# Substitutions at a nanobody interface with BadR

The target is the transcriptional activatory protein BadR from Pseudovibrio: MTSQEVLMDPETTDDKSRVRLWLRLLRASRAIEGELRERLRTTFNVTLPRFDVMAALYREPDGMLMSQLSKYLMVSNGNVTGLIDRLTTDGLVQRTLRDGDRRTSVVLLTEAGRENFEIMAASHRAWVNELLSHFTTKESEVLAETLKVFASDWEGEAR

The starting binder is a nanobody (VHH) of 122 residues: QVQLQESGGGLVQAGGSLRLSCAASGTLYSIFRMGWYRQAPGKERELVAGIWDSGSTNYADSVKGRFTISRDNAKNTVYLQMNSLKPEDTAVYYCAVMDGDGYNPYLWIEYWGQGTQVTVSS

This is the structural model for those sequences.
Amino acid sequence: MTSQEVLMDPETTDDKSRVRLWLRLLRASRAIEGELRERLRTTFNVTLPRFDVMAALYREPDGMLMSQLSKYLMVSNGNVTGLIDRLTTDGLVQRTLRDGDRRTSVVLLTEAGRENFEIMAASHRAWVNELLSHFTTKESEVLAETLKVFASDWEGEAR
Amino acid sequence: QVQLQESGGGLVQAGGSLRLSCAASGTLYSIFRMGWYRQAPGKERELVAGIWDSGSTNYADSVKGRFTISRDNAKNTVYLQMNSLKPEDTAVYYCAVMDGDGYNPYLWIEYWGQGTQVTVSS
Repeated sequence: MTSQEVLMDPETTDDKSRVRLWLRLLRASRAIEGELRERLRTTFNVTLPRFDVMAALYREPDGMLMSQLSKYLMVSNGNVTGLIDRLTTDGLVQRTLRDGDRRTSVVLLTEAGRENFEIMAASHRAWVNELLSHFTTKESEVLAETLKVFASDWEGEAR
Repeated sequence: QVQLQESGGGLVQAGGSLRLSCAASGTLYSIFRMGWYRQAPGKERELVAGIWDSGSTNYADSVKGRFTISRDNAKNTVYLQMNSLKPEDTAVYYCAVMDGDGYNPYLWIEYWGQGTQVTVSS
């Protein structure tokens, strides 16, 4: 009696070590993000979306459209509007018309917003260093370079 | 392995001028912002001027009209022209470079120079 020719288990054609690597990366990334989120909340009373908006605006001094912000945050425009309104009330962002375009409004950090974000960003970088202290400097350099080379093949997505 | 080489500091009389420069070298991804910060004794480090890769700039109120930041993207070098110097400008001046992945808005590495002393005497 011949054995049934079964459908190939996807695991028999794939390197299981690559799937395991992905599962470990995903778990580590989520744990680090969760800890950073909690530290932002307890230290600065800031949600991760608020921090992310300010980081995006910090990199775009000429401002961003609400639709661009929604894309970066992966949330609805309504959720971004509420966040921007609170930041505006706090004096950290403002809306203005794009230079030379009277129909297009953008959101940008105020000077106070930039200063506020730089303080939070410095703490955030210190926390990342602490959270990854299990790795030596050398290990971190090797891993970061390996991932940079790998990830460069995926560049081409909208910013 | 990123290195920042600062130069141009020194002792100058009030009303004088100095030009600071800072060249970034090593394994860099994409520098989106360069800047100058300063720290006087007993004070916290504060922004002096920043310049984005777009050419947009910002300045501390205390230096507007007196200081000018510029960058040479081909050389990864930032400059600070300091005119009409005052004794209160006395500080250690630090170059900073923000090297980041433009895909993630909060992922960058901030590199700092070792600092250069600027002393303005009356």

Residues are numbered sequentially along each chain, not by an antibody scheme. Every structure and binding outcome here is computed rather than measured.

The site is mostly helical and centres on target Y58 and R59, followed by a loop carrying P61 and D62. From the binder's CDR1, F32 lies against Y58 and R59, Y29 touches K148, and R33 hydrogen-bonds to Y58 and forms a salt bridge with E118. In CDR2, W52 hydrogen-bonds to the Y58 backbone and rests on P61 and R114, while S56 hydrogen-bonds to D62. In CDR3, Y106 covers target D52 and A55, W108 meets Y58, R59 and F117, and E110 pairs with R125.

Each candidate is built on the best design so far, called the parent, and compared with it. All substitutions are in the binder.

## G102->P

G102->P is expected to weaken the complex, and the starting design remains the parent. G102 in CDR3 has no stable contact to lose, yet the candidate has no reliably modelled pose. Proline restricts backbone angles that glycine allows, so the loop may need flexibility here.

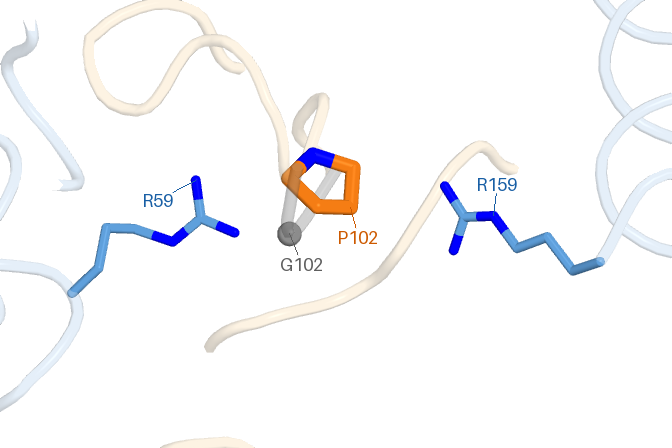
G102->P near target R59 and R159, with the old side chain in gray, the new one in orange and target residues in blue. Only one of the repeated predictions is pictured each time, with dashes for its possible hydrogen bonds; the text counts only contacts that most of the models share.

## Y29->F and R33->L

As long as Y29->F and R33->L are included, the binder is predicted to fall far short of the parent. No dependable pose emerges. Phenylalanine keeps the ring that meets target K148, but leucine can reproduce neither the hydrogen bond from R33 to Y58 nor its salt bridge with E118. That is the likelier cost, although the two changes are not separated.

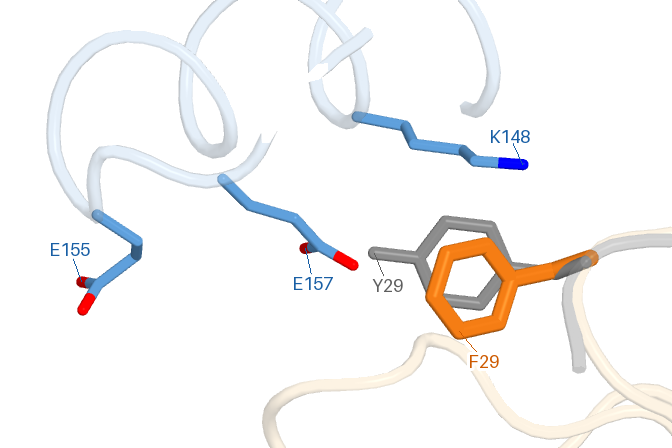
Y29->F with target K148, E155 and E157.

## Y29->F, W52->F and Y103->G

Predicted binding with Y29->F, W52->F and Y103->G worsens sharply, and the placement of the binder becomes uncertain. Phenylalanine lacks the indole NH with which W52 can bond to the target's Y58 backbone, and offers less surface to P61 and R114. Binder Y103 only grazes E157 in this parent, but a glycine could loosen CDR3. Any of the three may contribute.

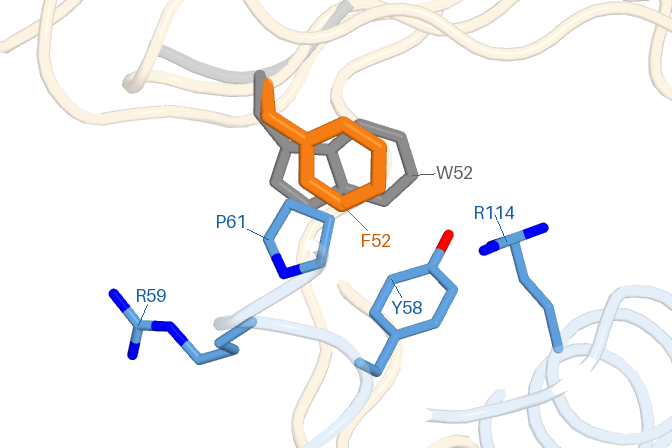
W52->F laid onto the parent's pose, with target Y58, R59, P61 and R114.

## Y106->S

Following Y106->S, the target is predicted to be bound better than by the parent, and this candidate takes its place. The tyrosine lies against target D52 and A55, whereas the serine only brushes H124. The pose shifts: binder M98 leaves Y58, while Y103 settles onto A56 and R59 and hydrogen-bonds to E60. The bulky ring apparently prevents a better seating of CDR3, so giving up one contact can benefit the whole loop.

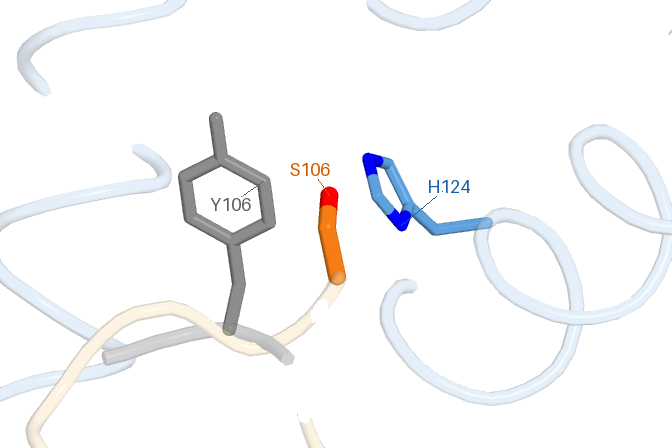
Y106->S with target H124, the old binder laid onto the new pose.

## N104->F and W108->F

The variant with N104->F and W108->F is predicted to preserve affinity, and the parent is kept. Binder W108 spans target A55, Y58, R59 and F117; the smaller phenylalanine keeps F117 and reaches R125. F104 makes no lasting contact. As the pose moves, binder M98 returns to Y58 and P105 meets R59 and Y72, while Y103 leaves A56 and R59 and Y29 leaves K148. Gains and losses seem to balance.

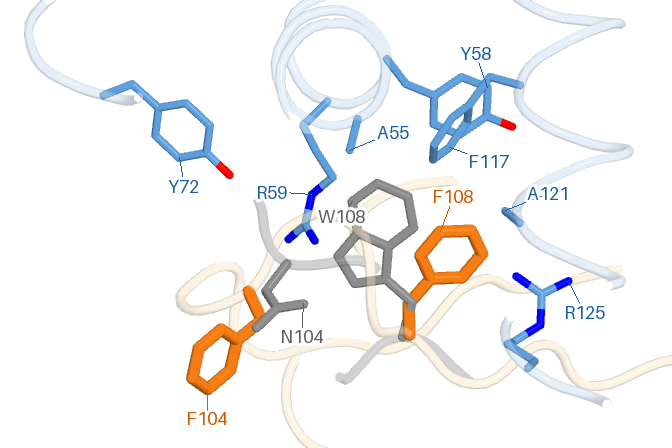
W108->F and N104->F with target A55, Y58, R59, Y72, F117, A121 and R125.

## M98->E and W108->V

In the presence of M98->E and W108->V, modelled binding appears greatly diminished, with no trustworthy pose. Valine is probably too short to cover the patch from target Y58 to F117, where an aromatic ring fits. Glutamate also puts a charge where M98 only skims R125, so the loss cannot be assigned to position 108 alone.

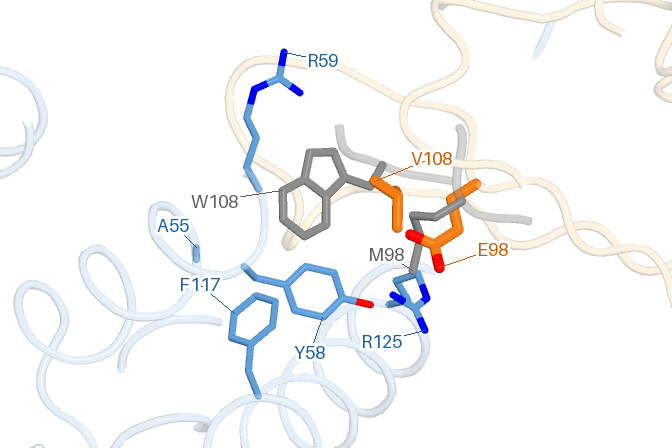
W108->V and M98->E with target A55, Y58, R59, F117 and R125.

## W52->D, Y103->D and W108->Y

Together, W52->D, Y103->D and W108->Y are expected to weaken the complex severely. Three well-packed aromatic residues change at once, and no pose is convincing. Aspartate cannot match the surface that W52 presents to target Y58, P61 and R114, and at 103 it would bring a negative charge toward E60. Tyrosine at 108 is the mildest change, but its own effect is hidden.

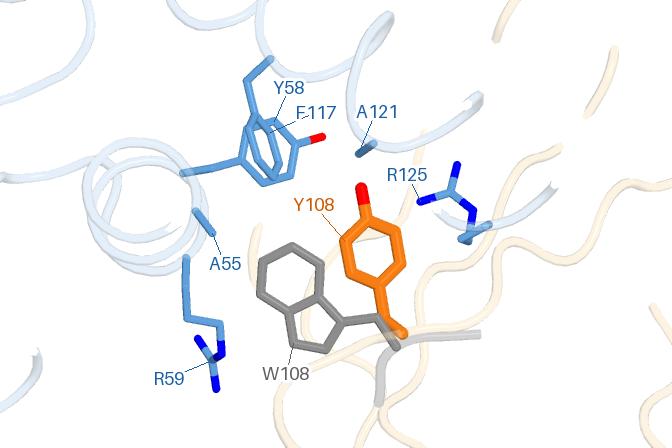
W108->Y laid onto the parent's pose, with target A55, Y58, R59, F117, A121 and R125.

## D53->K, S56->F and Y103->V

With D53->K, S56->F and Y103->V included, the binder is predicted to track the parent closely and does not replace it. K53 loses the salt bridge to target R59. F56 gives up the hydrogen bond to D62 but lies against P61 and R114, and V103 retains A56 and Y72. New hydrogen bonds, from binder S54 to D62 and from the G100 backbone to R59, may compensate for what is lost.

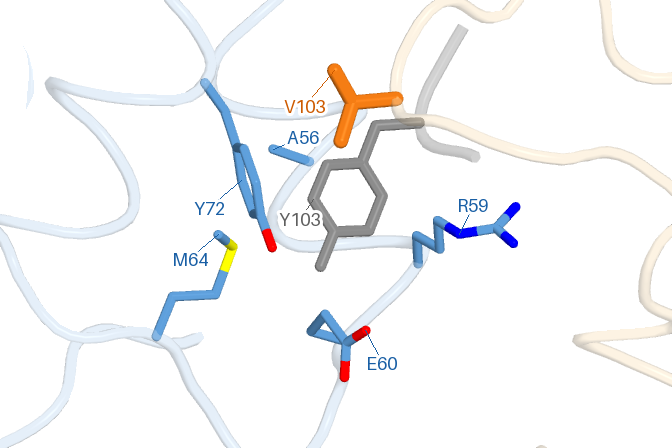
Y103->V with target A56, R59, E60, M64 and Y72.

## D53->F, N58->P and N104->Y

Computed binding with D53->F, N58->P and N104->Y worsens greatly, leaving no reliable pose. Binder D53 loses its pairing with target R59, but the previous candidate tolerates that. Binder N58 and N104 make only marginal contacts, so the contacts explain little. Proline at 58 may distort the strand leaving CDR2.

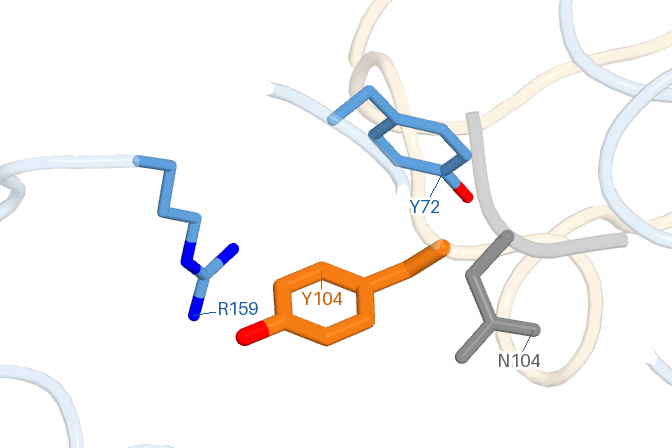
N104->Y laid onto the parent's pose, with target Y72 and R159.

## Y103->G

Following Y103->G, the target is expected to be bound worse than by the parent. The tyrosine lies across target A56, R59, E60, M64 and Y72 and hydrogen-bonds to E60; glycine retains only the backbone hydrogen bond to Y72. Binder Y29 also leaves K148, and E110 loses its packing against R125. Since valine is tolerated in combination, some side-chain bulk may be what this pose needs.

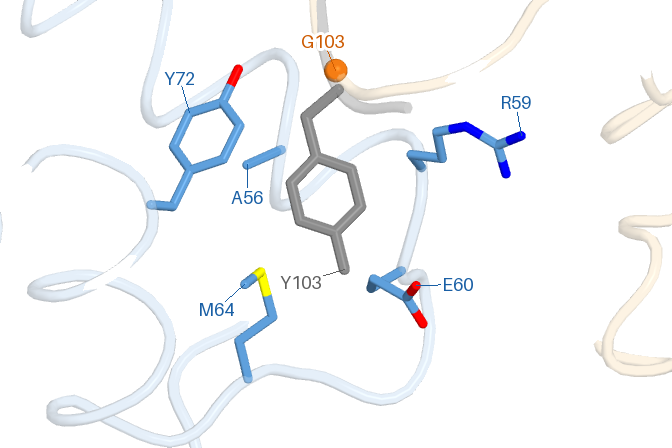
Y103->G with target A56, R59, E60, M64 and Y72.

## F32->Y and S56->D

The variant with F32->Y and S56->D is predicted to lower affinity steeply, and its pose is unresolved. The added hydroxyl may crowd the place where binder F32 meets target Y58 and R59. Aspartate at 56 would face target D62, exchanging a hydrogen bond for likely repulsion, a problem that the uncharged F56 avoids. Either could be responsible.

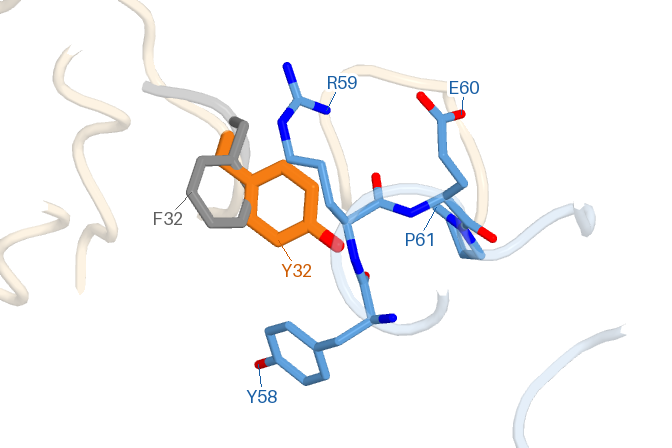
F32->Y laid onto the parent's pose, with target Y58, R59, E60 and P61.

## W52->V, S54->V and Y103->D

In the presence of W52->V, S54->V and Y103->D, predicted binding appears much diminished, again without a credible pose. Valine at 52 has neither the broad ring nor a side-chain donor for the target's Y58 backbone. Binder S54 only borders P61 and D62, while D103 again risks repelling E60. The combination leaves the individual costs unknown.

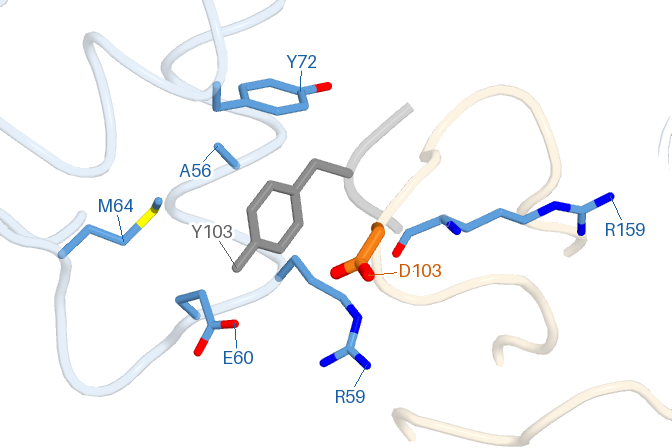
Y103->D laid onto the parent's pose, with target A56, R59, E60, M64, Y72 and R159.

## S30->D, M98->Q and N104->F

S30->D, M98->Q and N104->F are expected to strengthen the complex, and all three pass into the new parent. None does much directly: D30 has no stable contact, Q98 grazes target Y58, and F104 grazes R59. The pose shifts, however. Binder P105 gains a backbone hydrogen bond to R59 and meets Y72, and S106 reaches F51, while packing is lost between Y29 and K148, R33 and Y58, and Y103 and A56. The benefit probably comes from reseating CDR3, and no single substitution can be credited.

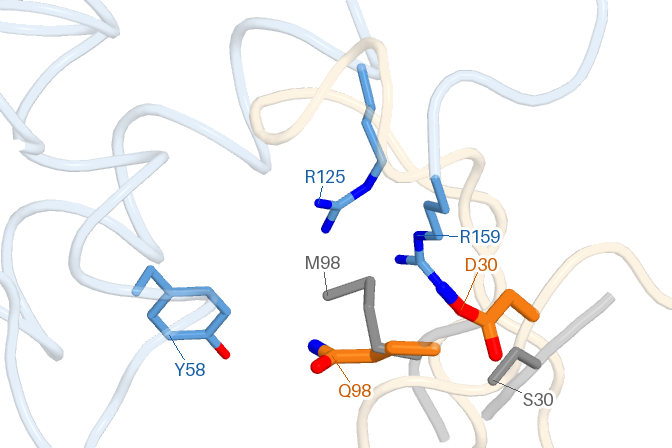
M98->Q and S30->D with target Y58, R125 and R159.

## D53->S and P105->L

As long as D53->S and P105->L are included, the binder is predicted to outbind the parent, and both are carried forward. Position 53 has no stable contact before or after. L105 keeps the proline's contacts with target A55, R59 and Y72, including the backbone hydrogen bond to R59, and adds A56. Fuller hydrophobic packing is a plausible explanation, though S53 may help indirectly.

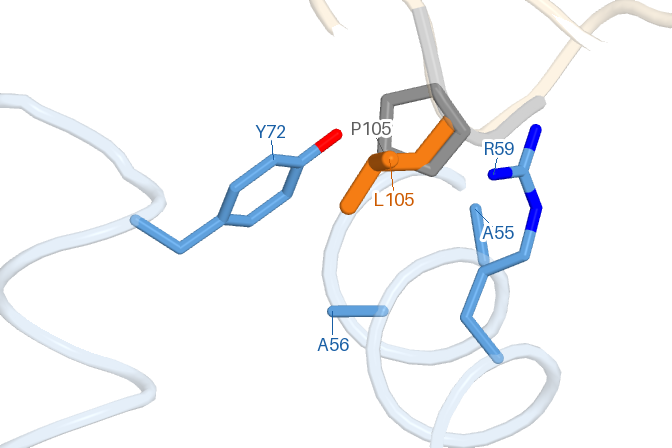
P105->L with target A55, A56, R59 and Y72.

## F32->M and N58->D

Predicted binding with F32->M and N58->D worsens considerably, so the parent stands. M32 still meets target Y58 and R59, and binder D58 loses only a faint contact with R114. Elsewhere, however, W52 loses its hydrogen bond to the Y58 backbone and S56 leaves P61. Binder Y29 regains K148, D30 pairs with R59, and D61 moves away from the like-charged E111, but these changes apparently cannot offset a loosened CDR2.

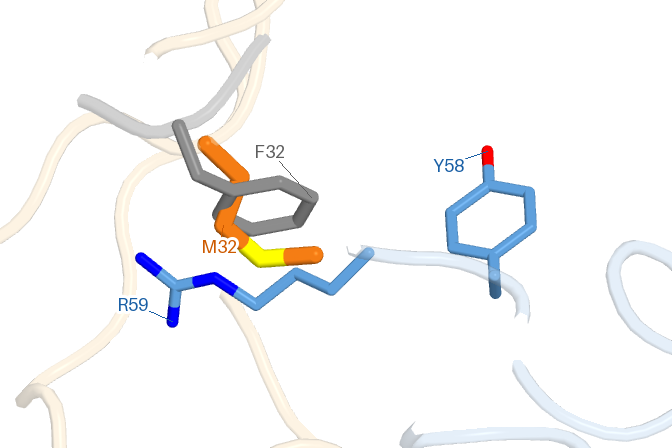
F32->M with target Y58 and R59.

## The resulting design

The best design carries S30->D, D53->S, M98->Q, N104->F, P105->L and Y106->S. Its interface is modelled with confidence, and it is predicted to bind far better than the starting nanobody.

Its sequence is: QVQLQESGGGLVQAGGSLRLSCAASGTLYDIFRMGWYRQAPGKERELVAGIWSSGSTNYADSVKGRFTISRDNAKNTVYLQMNSLKPEDTAVYYCAVQDGDGYFLSLWIEYWGQGTQVTVSS

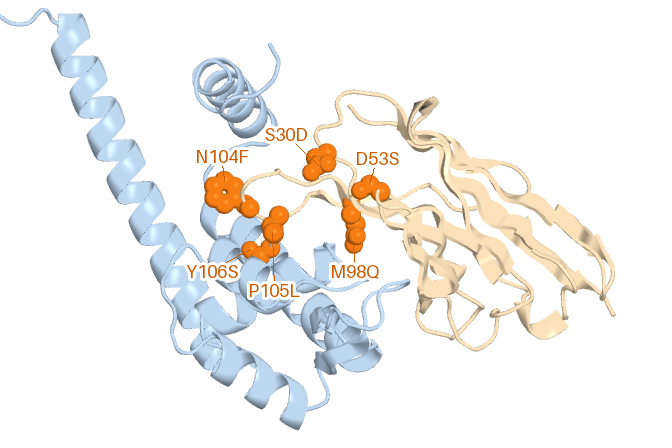
The whole final complex, with the target in pale blue, the binder in pale orange and side chains that differ from the start as orange spheres.

## What BadR wants from a binder

The predictions favor aromatic residues around target Y58: binder F32 against Y58 and R59, W52 bonded to the Y58 backbone and resting on P61 and R114, and W108 reaching F117, A121 and R125. Every candidate that replaces F32 or W52 fares far worse, though always alongside other changes. At 108, phenylalanine is tolerated in one combination.

In CDR3, the models favor leucine at 105 against target A55, A56, R59 and Y72, a small residue at 106 beside F51, and hydrophobic L107 on H124, R125 and V128. At the polar edges, binder S56 hydrogen-bonds to D62 and E110 pairs with R125.

The predictions disfavor proline at 102, glycine at 103 and the original tyrosine at 106. Less certainly, they argue against a short aliphatic residue at 108 and against acidic residues at 56 or 103, near target D62 and E60.